How can a binder cover exposed aromatic and aliphatic side chains while also satisfying the charges and backbone groups around them? That is the chemical problem at this site on a GIY-YIG nuclease family protein from Actinomycetes, faced here by a nanobody. All structures and outcomes come from computation rather than measurement.

Target: MMTDPLDLTAFTGWFTFQGLASADVPKEAGVYVVVRPTDAPPEFHKDAPYRGDAPVPVAVLEDAWVPHERLVYIGMASLGSKQDGLHRRVRQFRRYGAGGSARHSGGRRIWHLADHGNLIVGWRVTADADARNAERAMIAAFRAQHGVRPFANNAD

Starting nanobody: EVQLVESGGGLVQPGGSLTLSCAASGFTVSNFLMAWYRQAPGKKRELVAGINPSGSTDYMDSVKGRFTISRDNAKNSVYLQMNSLRAEDTAVYYCAAFVVGKRIKTYWGQGTLVTVSS

Here is the predicted structure of the unmutated complex.
């Protein structure tokens, strides 16, 4: 049986961005997704709440937008030296949007969304060795379906 | 067939209270993020409160301390207790289910009107 990498059935969590502060995010390696609950066109703020980085120009955000697609970011976390995996990475993402200086590449674009408070985060635990390949498989499947990366996944 | 049916809306004076109900069928409410949204005339639909599968809750800042989302798994229902109501709470309130599997789907109820007016 072929497994669709964009099948989110095994994903759990499903916290709003505000709820992430109290979320019991696993201290394991894995992948995570950021999803909008709507396919309505986006509205972008010119400024973003993060520090230490220039805001992304609205024209760049508009060019990167994938119409009618609820999945806006695919990320991964390795265990890291502190063995805190997804817990560290998801918390870094939230802190960046709360005005912190700890950069998160996906947050660079996402925190411009006027509806960022409605965004929802889910995750899937993997073995540490598998997390990068799982993320790659998901991004590749998204590109095969849409011709482009998710909105907030830079070409890095 | 997934259905969400809201009830409990009405006209209430400032400072009053209402309880909104959302009866769900076609899925189990404890498996997914359930939420209340609202939309005032001329405004975009905004998240008011959410309850996730673990039972963790979240609220928009303007309703914290006044509104409470809850879930009754036996009745497959979600509720919004609204206290200390203000004129700015006037809106159509929608129950939403964020159902994630092979596809990402959001189901909406038809909405129930809450009017806060003297």
């Amino acid at each position: 049986m072929m497994t669709d990498p964009l099948d989110l059935t095994a994903f759990t969590g499903w916290f709003t961005f505000q709820g992430l502060a109290s979320a019991d995010v696993p201290k394991e390696a894995g992948v995570y997704v950021v999803v909008r609950p709507t396919d309505a066109p986006p509205e972008f703020h010119k400024d973003a709440p993060y520090r230490g980085d220039a805001p992304v120009p609205v024209a760049v955000l508009e060019d990167a937008w994938v119409p009618h697609e609820r999945l806006v970011y695919i990320g991964m976390a390795s265990l890291g030296s502190k063995q805190d995996g997804l817990h560290r990475r998801v918390r870094q993402f939230r802190r960046y949007g709360a005005g912190g200086s700890a950069r998160h590449s996906g947050g660079r674009r996402i925190w411009h969304l006027a509806d960022h408070g409605n965004l929802i985060v889910g995750w899937r635990v993997t073995a540490d060795a598998d997390a990068r390949n799982a993320e790659r498989a998901m991004i590749a499947a998204f590109r095969a379906q849409h011709g482009v990366r998710p909105f907030a996944n830079n070409a890095d | 067939e997934v259905q969400l049916v809201e009830s409990g809306g009405g006209l209430v004076q400032p400072g009053g209270s209402l309880t909104l109900s959302c009866a769900a069928s076609g899925f189990t409410v404890s498996n997914f993020l359930m939420a209340w949204y609202r939309q005032a005339p001329g405004k975009k639909r905004e998240l008011v409160a959410g309850i996730n599968p673990s039972g963790s809750t979240d609220y928009m800042d303007s309703v914290k301390g006044r509104f409470t989302i809850s879930r009754d798994n036996a009745k497959n229902s979600v509720y919004l207790q609204m206290n200390s109501l203000r004129a700015e709470d006037t809106a159509v309130y929608y129950c939403a289910a964020f159902v994630v599997g092979k596809r990402i789907k959001t189901y909406w109820g038809q909405g129930t009107l809450v009017t806060v007016s003297s």

Numbering runs sequentially along each chain, not by an antibody scheme. Residues are the binder's unless marked as the target's. The starting nanobody is the current lead until a trial betters it.

Problem: In CDR2, Pro53 grazes target Gly13; in CDR3, Thr106 hydrogen-bonds to target Arg70 and the target's Pro37 backbone. Is the p.Pro53His, p.Thr106Val variant predicted to bind more poorly than the current lead?

Solution: Yes, it is a poorer predicted binder, with no reliable pose. Valine keeps threonine's shape but lacks its hydrogen-bonding hydroxyl, a plausible cost, though His53 may contribute.

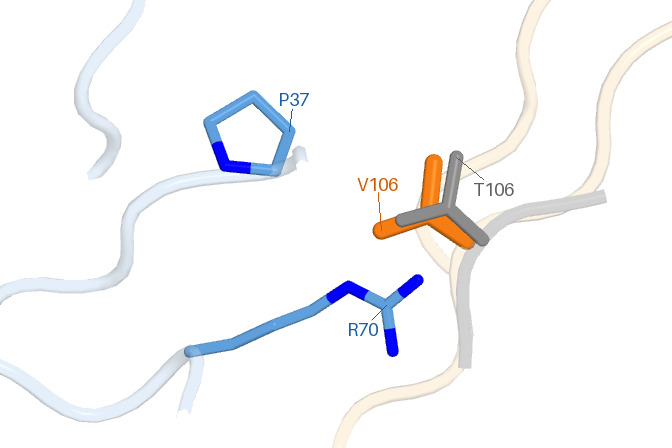
Here p.Thr106Val appears beside target Pro37 and Arg70, with the old side chain gray, the new orange and target residues blue. Dashes in these pictures mark polar contacts in a single prediction; the text goes by what most predictions agree on, which may be fewer bonds.

Problem: In CDR3, Phe98 rests against target Trp14, Val35, Pro37 and Ile120, while Gly101 pairs backbones with target Leu8 and Thr9. Do p.Phe98Trp and p.Gly101Gln raise, lower or preserve predicted binding?

Solution: They lower it sharply, leaving the pose uncertain. Tryptophan may overfill the hydrophobic patch, or glutamine may resist a backbone shape that glycine allows.

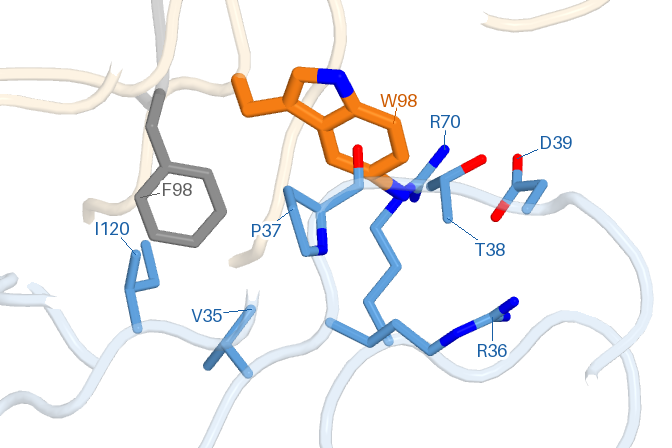
The replacement p.Phe98Trp among target Val35, Pro37 and Ile120.

Problem: Lys105 brushes target Arg70, and Thr106 hydrogen-bonds to target Pro37 and Arg70. How does the p.Lys105Trp, p.Thr106Gly variant compare with the current lead?

Solution: Its predicted affinity falls far short, and no dependable complex emerges. Glycine removes the hydroxyl and may loosen CDR3; tryptophan's share is unknown.

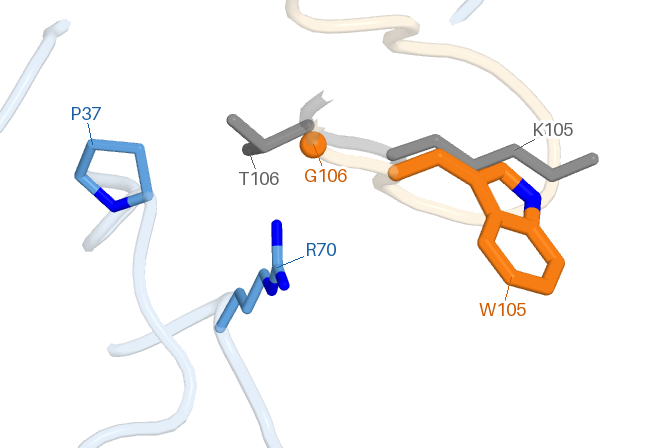
The replacements p.Lys105Trp and p.Thr106Gly near target Pro37 and Arg70.

Problem: Leu33 in CDR1 contacts target Ile120, and Ser54 in CDR2 skims target Phe15. Do p.Leu33Gln and p.Ser54Phe make a poorer predicted binder?

Solution: Yes, a poorer one, of uncertain placement. A polar amide may suit the target's isoleucine less than leucine does, or phenylalanine may crowd CDR2.

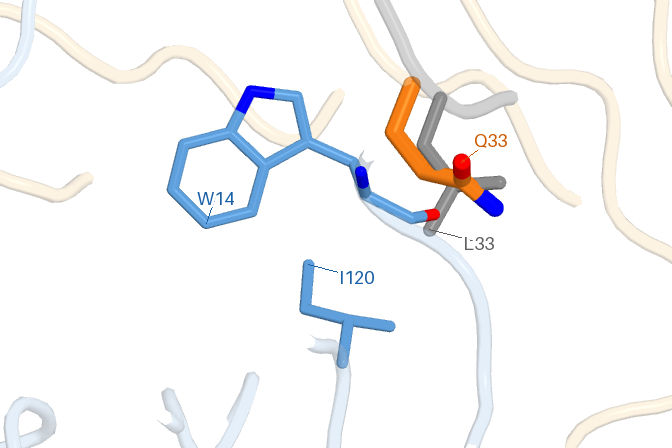
The replacement p.Leu33Gln beside target Trp14 and Ile120.

Problem: In CDR3, Val100 touches target Leu8 and Trp14, and Ile104 touches target Leu8, Val35 and Arg70. Do p.Val100Glu and p.Ile104Tyr raise, lower or preserve predicted binding?

Solution: They lower it greatly, with no trustworthy pose. Burying a carboxylate against hydrophobic residues is probably costly, and tyrosine may not fit isoleucine's space.

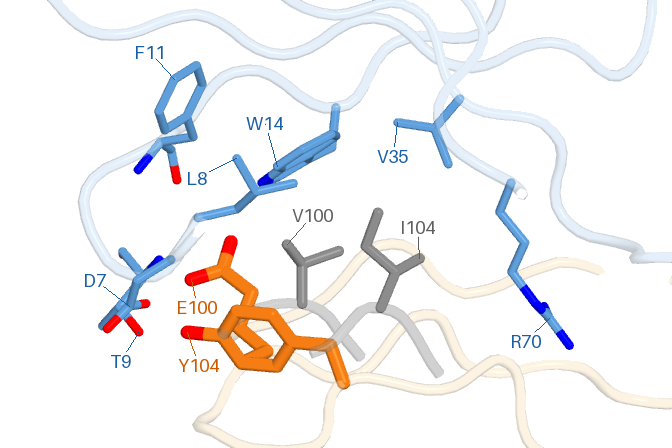
The replacements p.Val100Glu and p.Ile104Tyr, overlaid on the earlier pose, near target Leu8, Trp14 and Val35.

Problem: Asp58 in CDR2 hydrogen-bonds to target Thr16 and touches target Gln18 and Gly19; Ile104 meets target Leu8, Val35 and Arg70. How does the p.Asp58Phe, p.Ile104Leu variant compare?

Solution: It falls far short in predicted affinity, its pose unresolved. Phenylalanine cannot supply the side-chain hydrogen bond, and leucine's different branching may also matter.

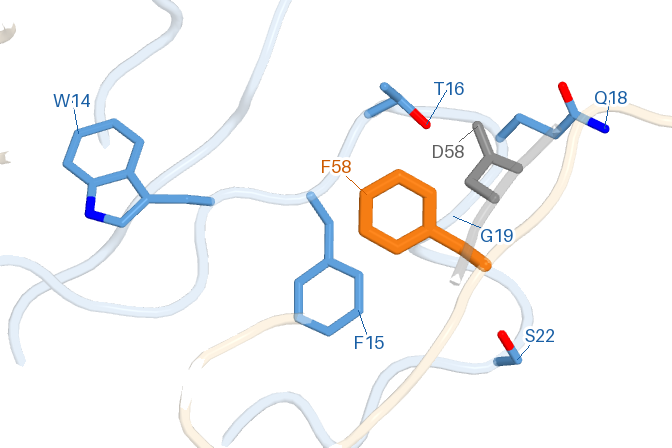
The replacement p.Asp58Phe near target Thr16, Gln18 and Gly19.

Problem: Asn31 in CDR1 has no steady partner, while Lys102 in CDR3 lies against target Asp7. Is the p.Asn31Lys, p.Lys102Arg variant a poorer predicted binder?

Solution: No, it is a better one and becomes the current lead, carrying both replacements forward. Arg102 adds a salt bridge and a backbone hydrogen bond to target Asp7, and Pro53 now meets target Trp14. Lys31 finds no steady partner, so arginine, whose guanidinium pairs well with carboxylates, is the likelier contributor, though neither is tested alone.

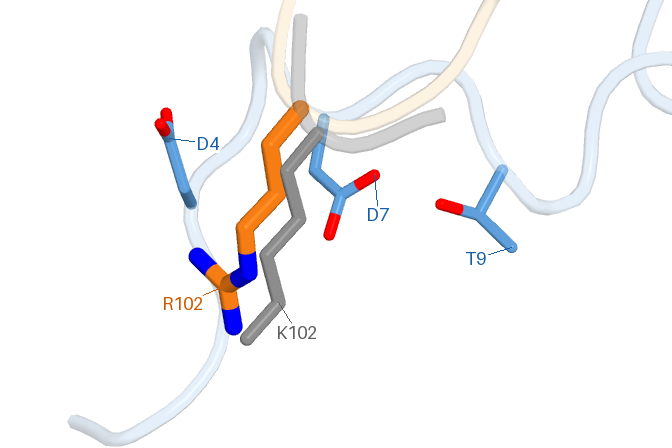
The replacement p.Lys102Arg with target Asp4, Asp7 and Thr9.

Problem: Phe98 now covers target Pro37 and Ile120, and Arg102 pairs with target Asp7. Do p.Phe98Leu and p.Arg102Phe raise, lower or preserve predicted binding?

Solution: They lower it. Leu98 retains only target Ile120, and Phe102 moves to target Asp4. Losing the salt bridge and some packing probably outweighs new framework hydrogen bonds to target Gln18 and Asn118.

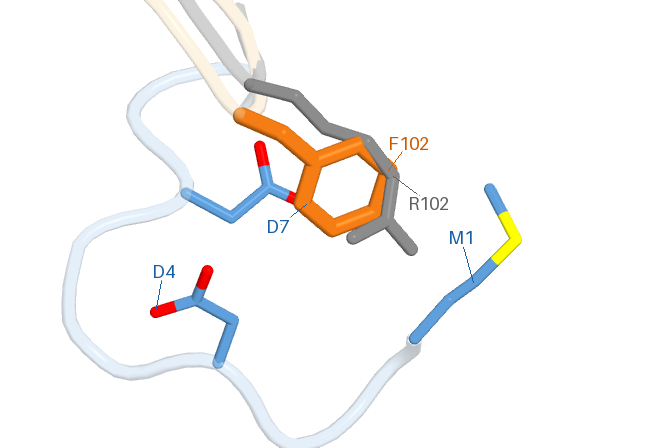
The replacement p.Arg102Phe near target Asp4 and Asp7.

Problem: Asn52 in CDR2 hydrogen-bonds to the target's Gly13 backbone and touches target Phe15; Phe98 covers target Pro37 and Ile120. How does the p.Asn52Tyr, p.Phe98Trp variant compare?

Solution: Predicted affinity falls far short, with no convincing pose. Both variants containing Trp98 fare badly, suggesting crowding, but each carries another replacement.

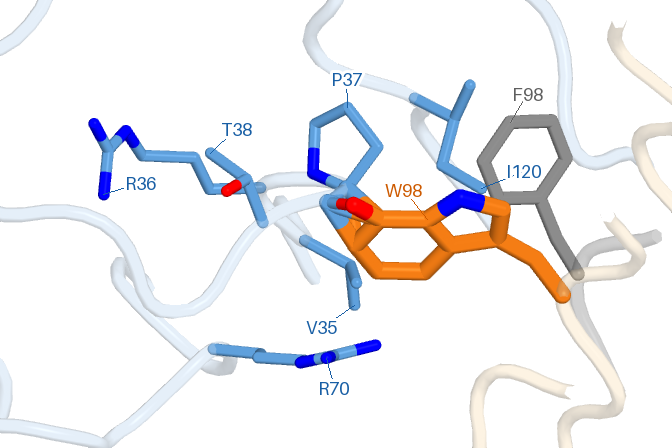
The replacement p.Phe98Trp beside target Pro37, Arg70 and Ile120.

Problem: Ser56 in CDR2 touches target Phe15, and Thr106 hydrogen-bonds to target Pro37 and Arg70. Do p.Ser56Ile and p.Thr106Glu make a poorer predicted binder?

Solution: Yes, much poorer, and its position is uncertain. Glutamate might attract the arginine but cannot donate a hydrogen bond to proline's carbonyl; isoleucine's bulk may also interfere.

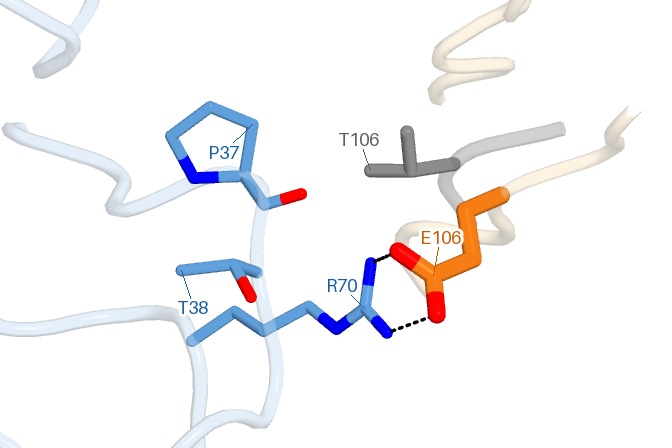
The replacement p.Thr106Glu near target Pro37, Thr38 and Arg70.

Problem: Asp58 now hydrogen-bonds to target Thr16 and Gln18, and Thr106 to target Pro37 and Arg70. Do p.Asp58Leu and p.Thr106Asp raise, lower or preserve predicted binding?

Solution: They lower it steeply, leaving no reliable structure. Leucine's side chain cannot hydrogen-bond and aspartate lacks threonine's hydroxyl, so both loops may lose anchorage.

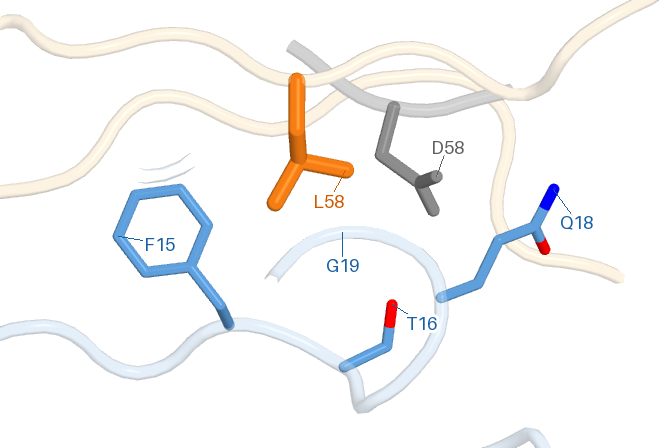
The replacement p.Asp58Leu beside target Thr16 and Gln18.

Problem: Asn52 engages target Gly13 and Phe15, while Asp58 hydrogen-bonds to target Thr16 and Gln18. How does the p.Asn52Asp, p.Asp58Asn variant compare?

Solution: It far outperforms the current lead in predicted affinity and takes its place, with both replacements kept. The pose shifts: Asp52 touches target Phe15 and hydrogen-bonds to the backbone and side chain of target Thr16, while Asn58 makes only glancing contact. Phe32, Leu33 and Pro53 gain packing against target Trp14, Pro37 and Phe15, respectively, although framework Lys44 loses its salt bridge to target Glu43. Relocating the carboxylate may seat the loops better on the hydrophobic surface, but the two effects cannot be separated.

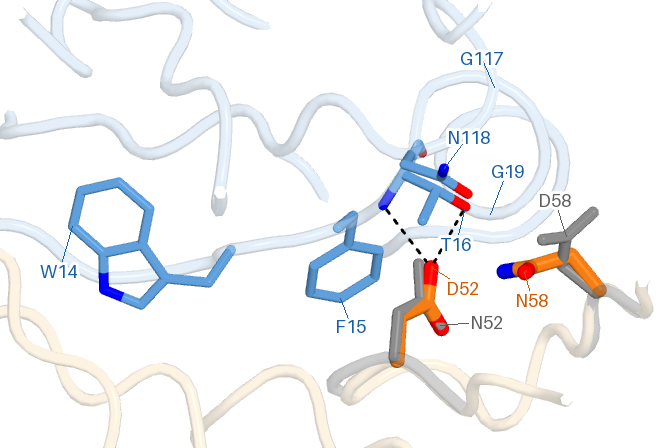
The replacements p.Asn52Asp and p.Asp58Asn near target Phe15 and Thr16, with the old binder overlaid on the new pose.

Problem: Asp52 holds target Phe15 and Thr16, and Ser56 now hydrogen-bonds to target Gln18. Is the p.Asp52Glu, p.Ser56Asn variant a poorer predicted binder?

Solution: Yes, far poorer. In a shifted pose, Glu52 bonds to the side chain of target Thr16 but not its backbone, and Asn56 and Thr57 lack the bonds to target Gln18. Charge is unchanged, so the longer side chains probably displace CDR2.

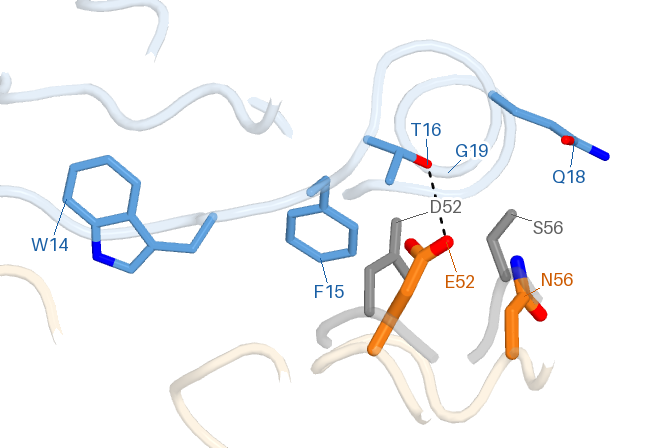
The replacements p.Asp52Glu and p.Ser56Asn near target Thr16, Gln18 and Gly19.

Problem: Asp52 hydrogen-bonds to target Thr16, while Arg102 engages target Asp7 and Thr9. Do p.Asp52Val and p.Arg102Ile raise, lower or preserve predicted binding?

Solution: They lower it severely, with no dependable pose. The likely reason is that hydrocarbon side chains supply neither hydrogen bonds nor salt bridges.

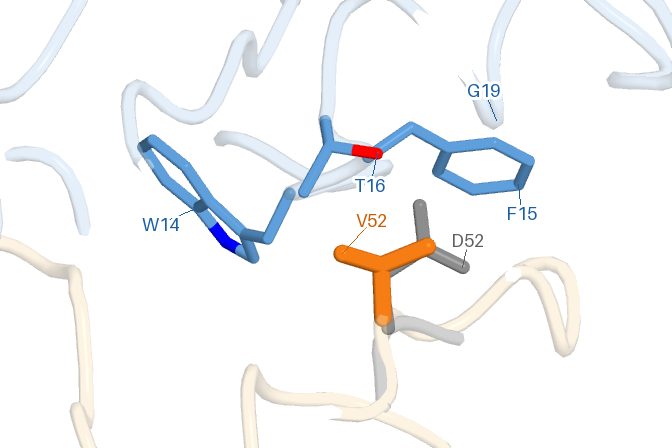
The replacement p.Asp52Val, overlaid on the earlier pose, beside target Phe15 and Thr16.

Problem: Pro53 nestles against target Trp14 and Phe15, and Thr106 hydrogen-bonds to target Arg70. How does the p.Pro53Trp, p.Thr106Asp variant compare?

Solution: It falls far short in predicted affinity. Asp106 forms a salt bridge with target Arg70, and Trp53 touches target Phe15 and bonds to the target's Gly13 backbone. However, Phe32, Asp52 and Ser56 lose target Trp14, Phe15 and Gln18, respectively, which may outweigh those gains.

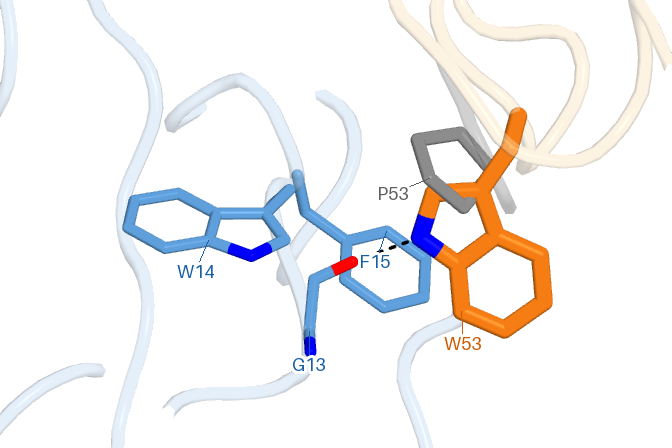
The replacement p.Pro53Trp with target Gly13, Trp14 and Phe15.

Problem: Ser54 lies against target Phe15, and Thr106 bonds to target Arg70. Do p.Ser54Asp and p.Thr106Gln make a poorer predicted binder?

Solution: Yes, much poorer, with its pose in doubt. A carboxylate may be unwelcome beside the aromatic ring, and glutamine may be too long.

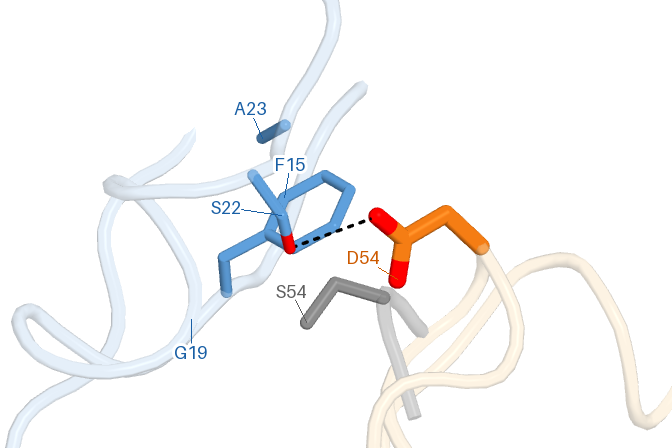
The replacement p.Ser54Asp near target Phe15, Gly19 and Ser22.

Problem: Asn58 grazes target Thr16, Gly117 and Asn118, while Val100 contacts target Leu8 and Trp14. Do p.Asn58Asp and p.Val100Leu raise, lower or preserve predicted binding?

Solution: They lower it greatly, leaving no reliable contacts to explain why. Restored Asp58 might repel Asp52, or leucine might overfill valine's place.

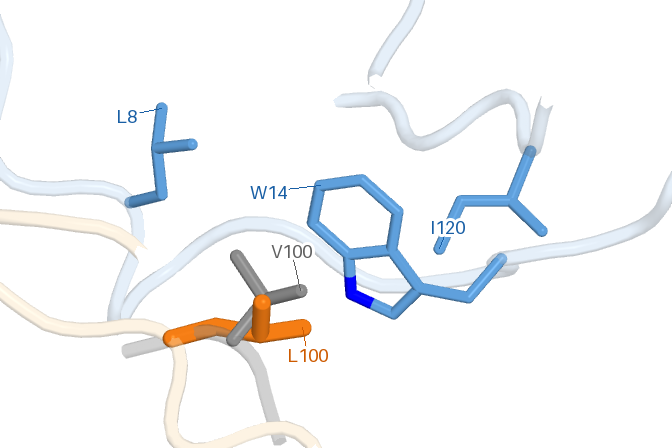
The replacement p.Val100Leu among target Leu8, Trp14 and Ile120.

The best design overall combines p.Asn31Lys, p.Asn52Asp, p.Asp58Asn and p.Lys102Arg. It has a confidently modelled interface and is predicted to bind far better than the start.

Final nanobody: EVQLVESGGGLVQPGGSLTLSCAASGFTVSKFLMAWYRQAPGKKRELVAGIDPSGSTNYMDSVKGRFTISRDNAKNSVYLQMNSLRAEDTAVYYCAAFVVGRRIKTYWGQGTLVTVSS

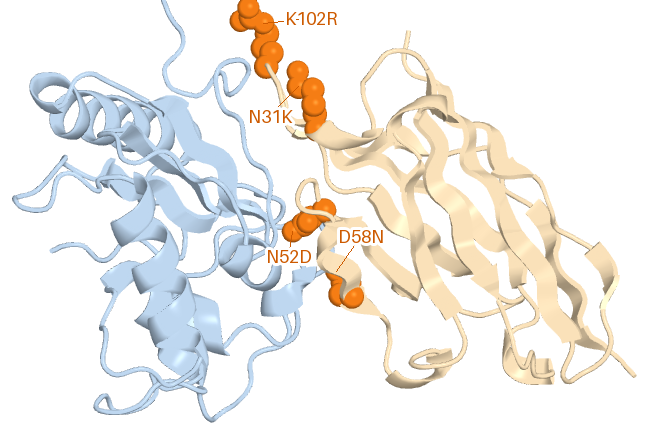
The final complex, with the target pale blue, the binder pale orange and side chains that differ from the start as orange spheres.

The predictions favor close hydrophobic packing bordered by well-placed polar groups. In CDR1, Phe32 and Leu33 cover target Trp14, Pro37 and Ile120. In CDR2, the favored pairing is a short carboxylate at 52, facing target Thr16, with a neutral amide at 58. Compact Pro53 and Ser54 meet the target's aromatic rings, and Ser56 and Thr57 hydrogen-bond to target Gln18.

In CDR3, they favor hydrophobic Phe98, Val100 and Ile104 at their present sizes, glycine at 101 for backbone pairing, arginine at 102 for target Asp7, and threonine at 106 for target Arg70. Because replacements come in pairs, the cautions are inferences: avoid enlarging snug side chains, putting charge against hydrophobic patches, or trading polar anchors for hydrocarbon.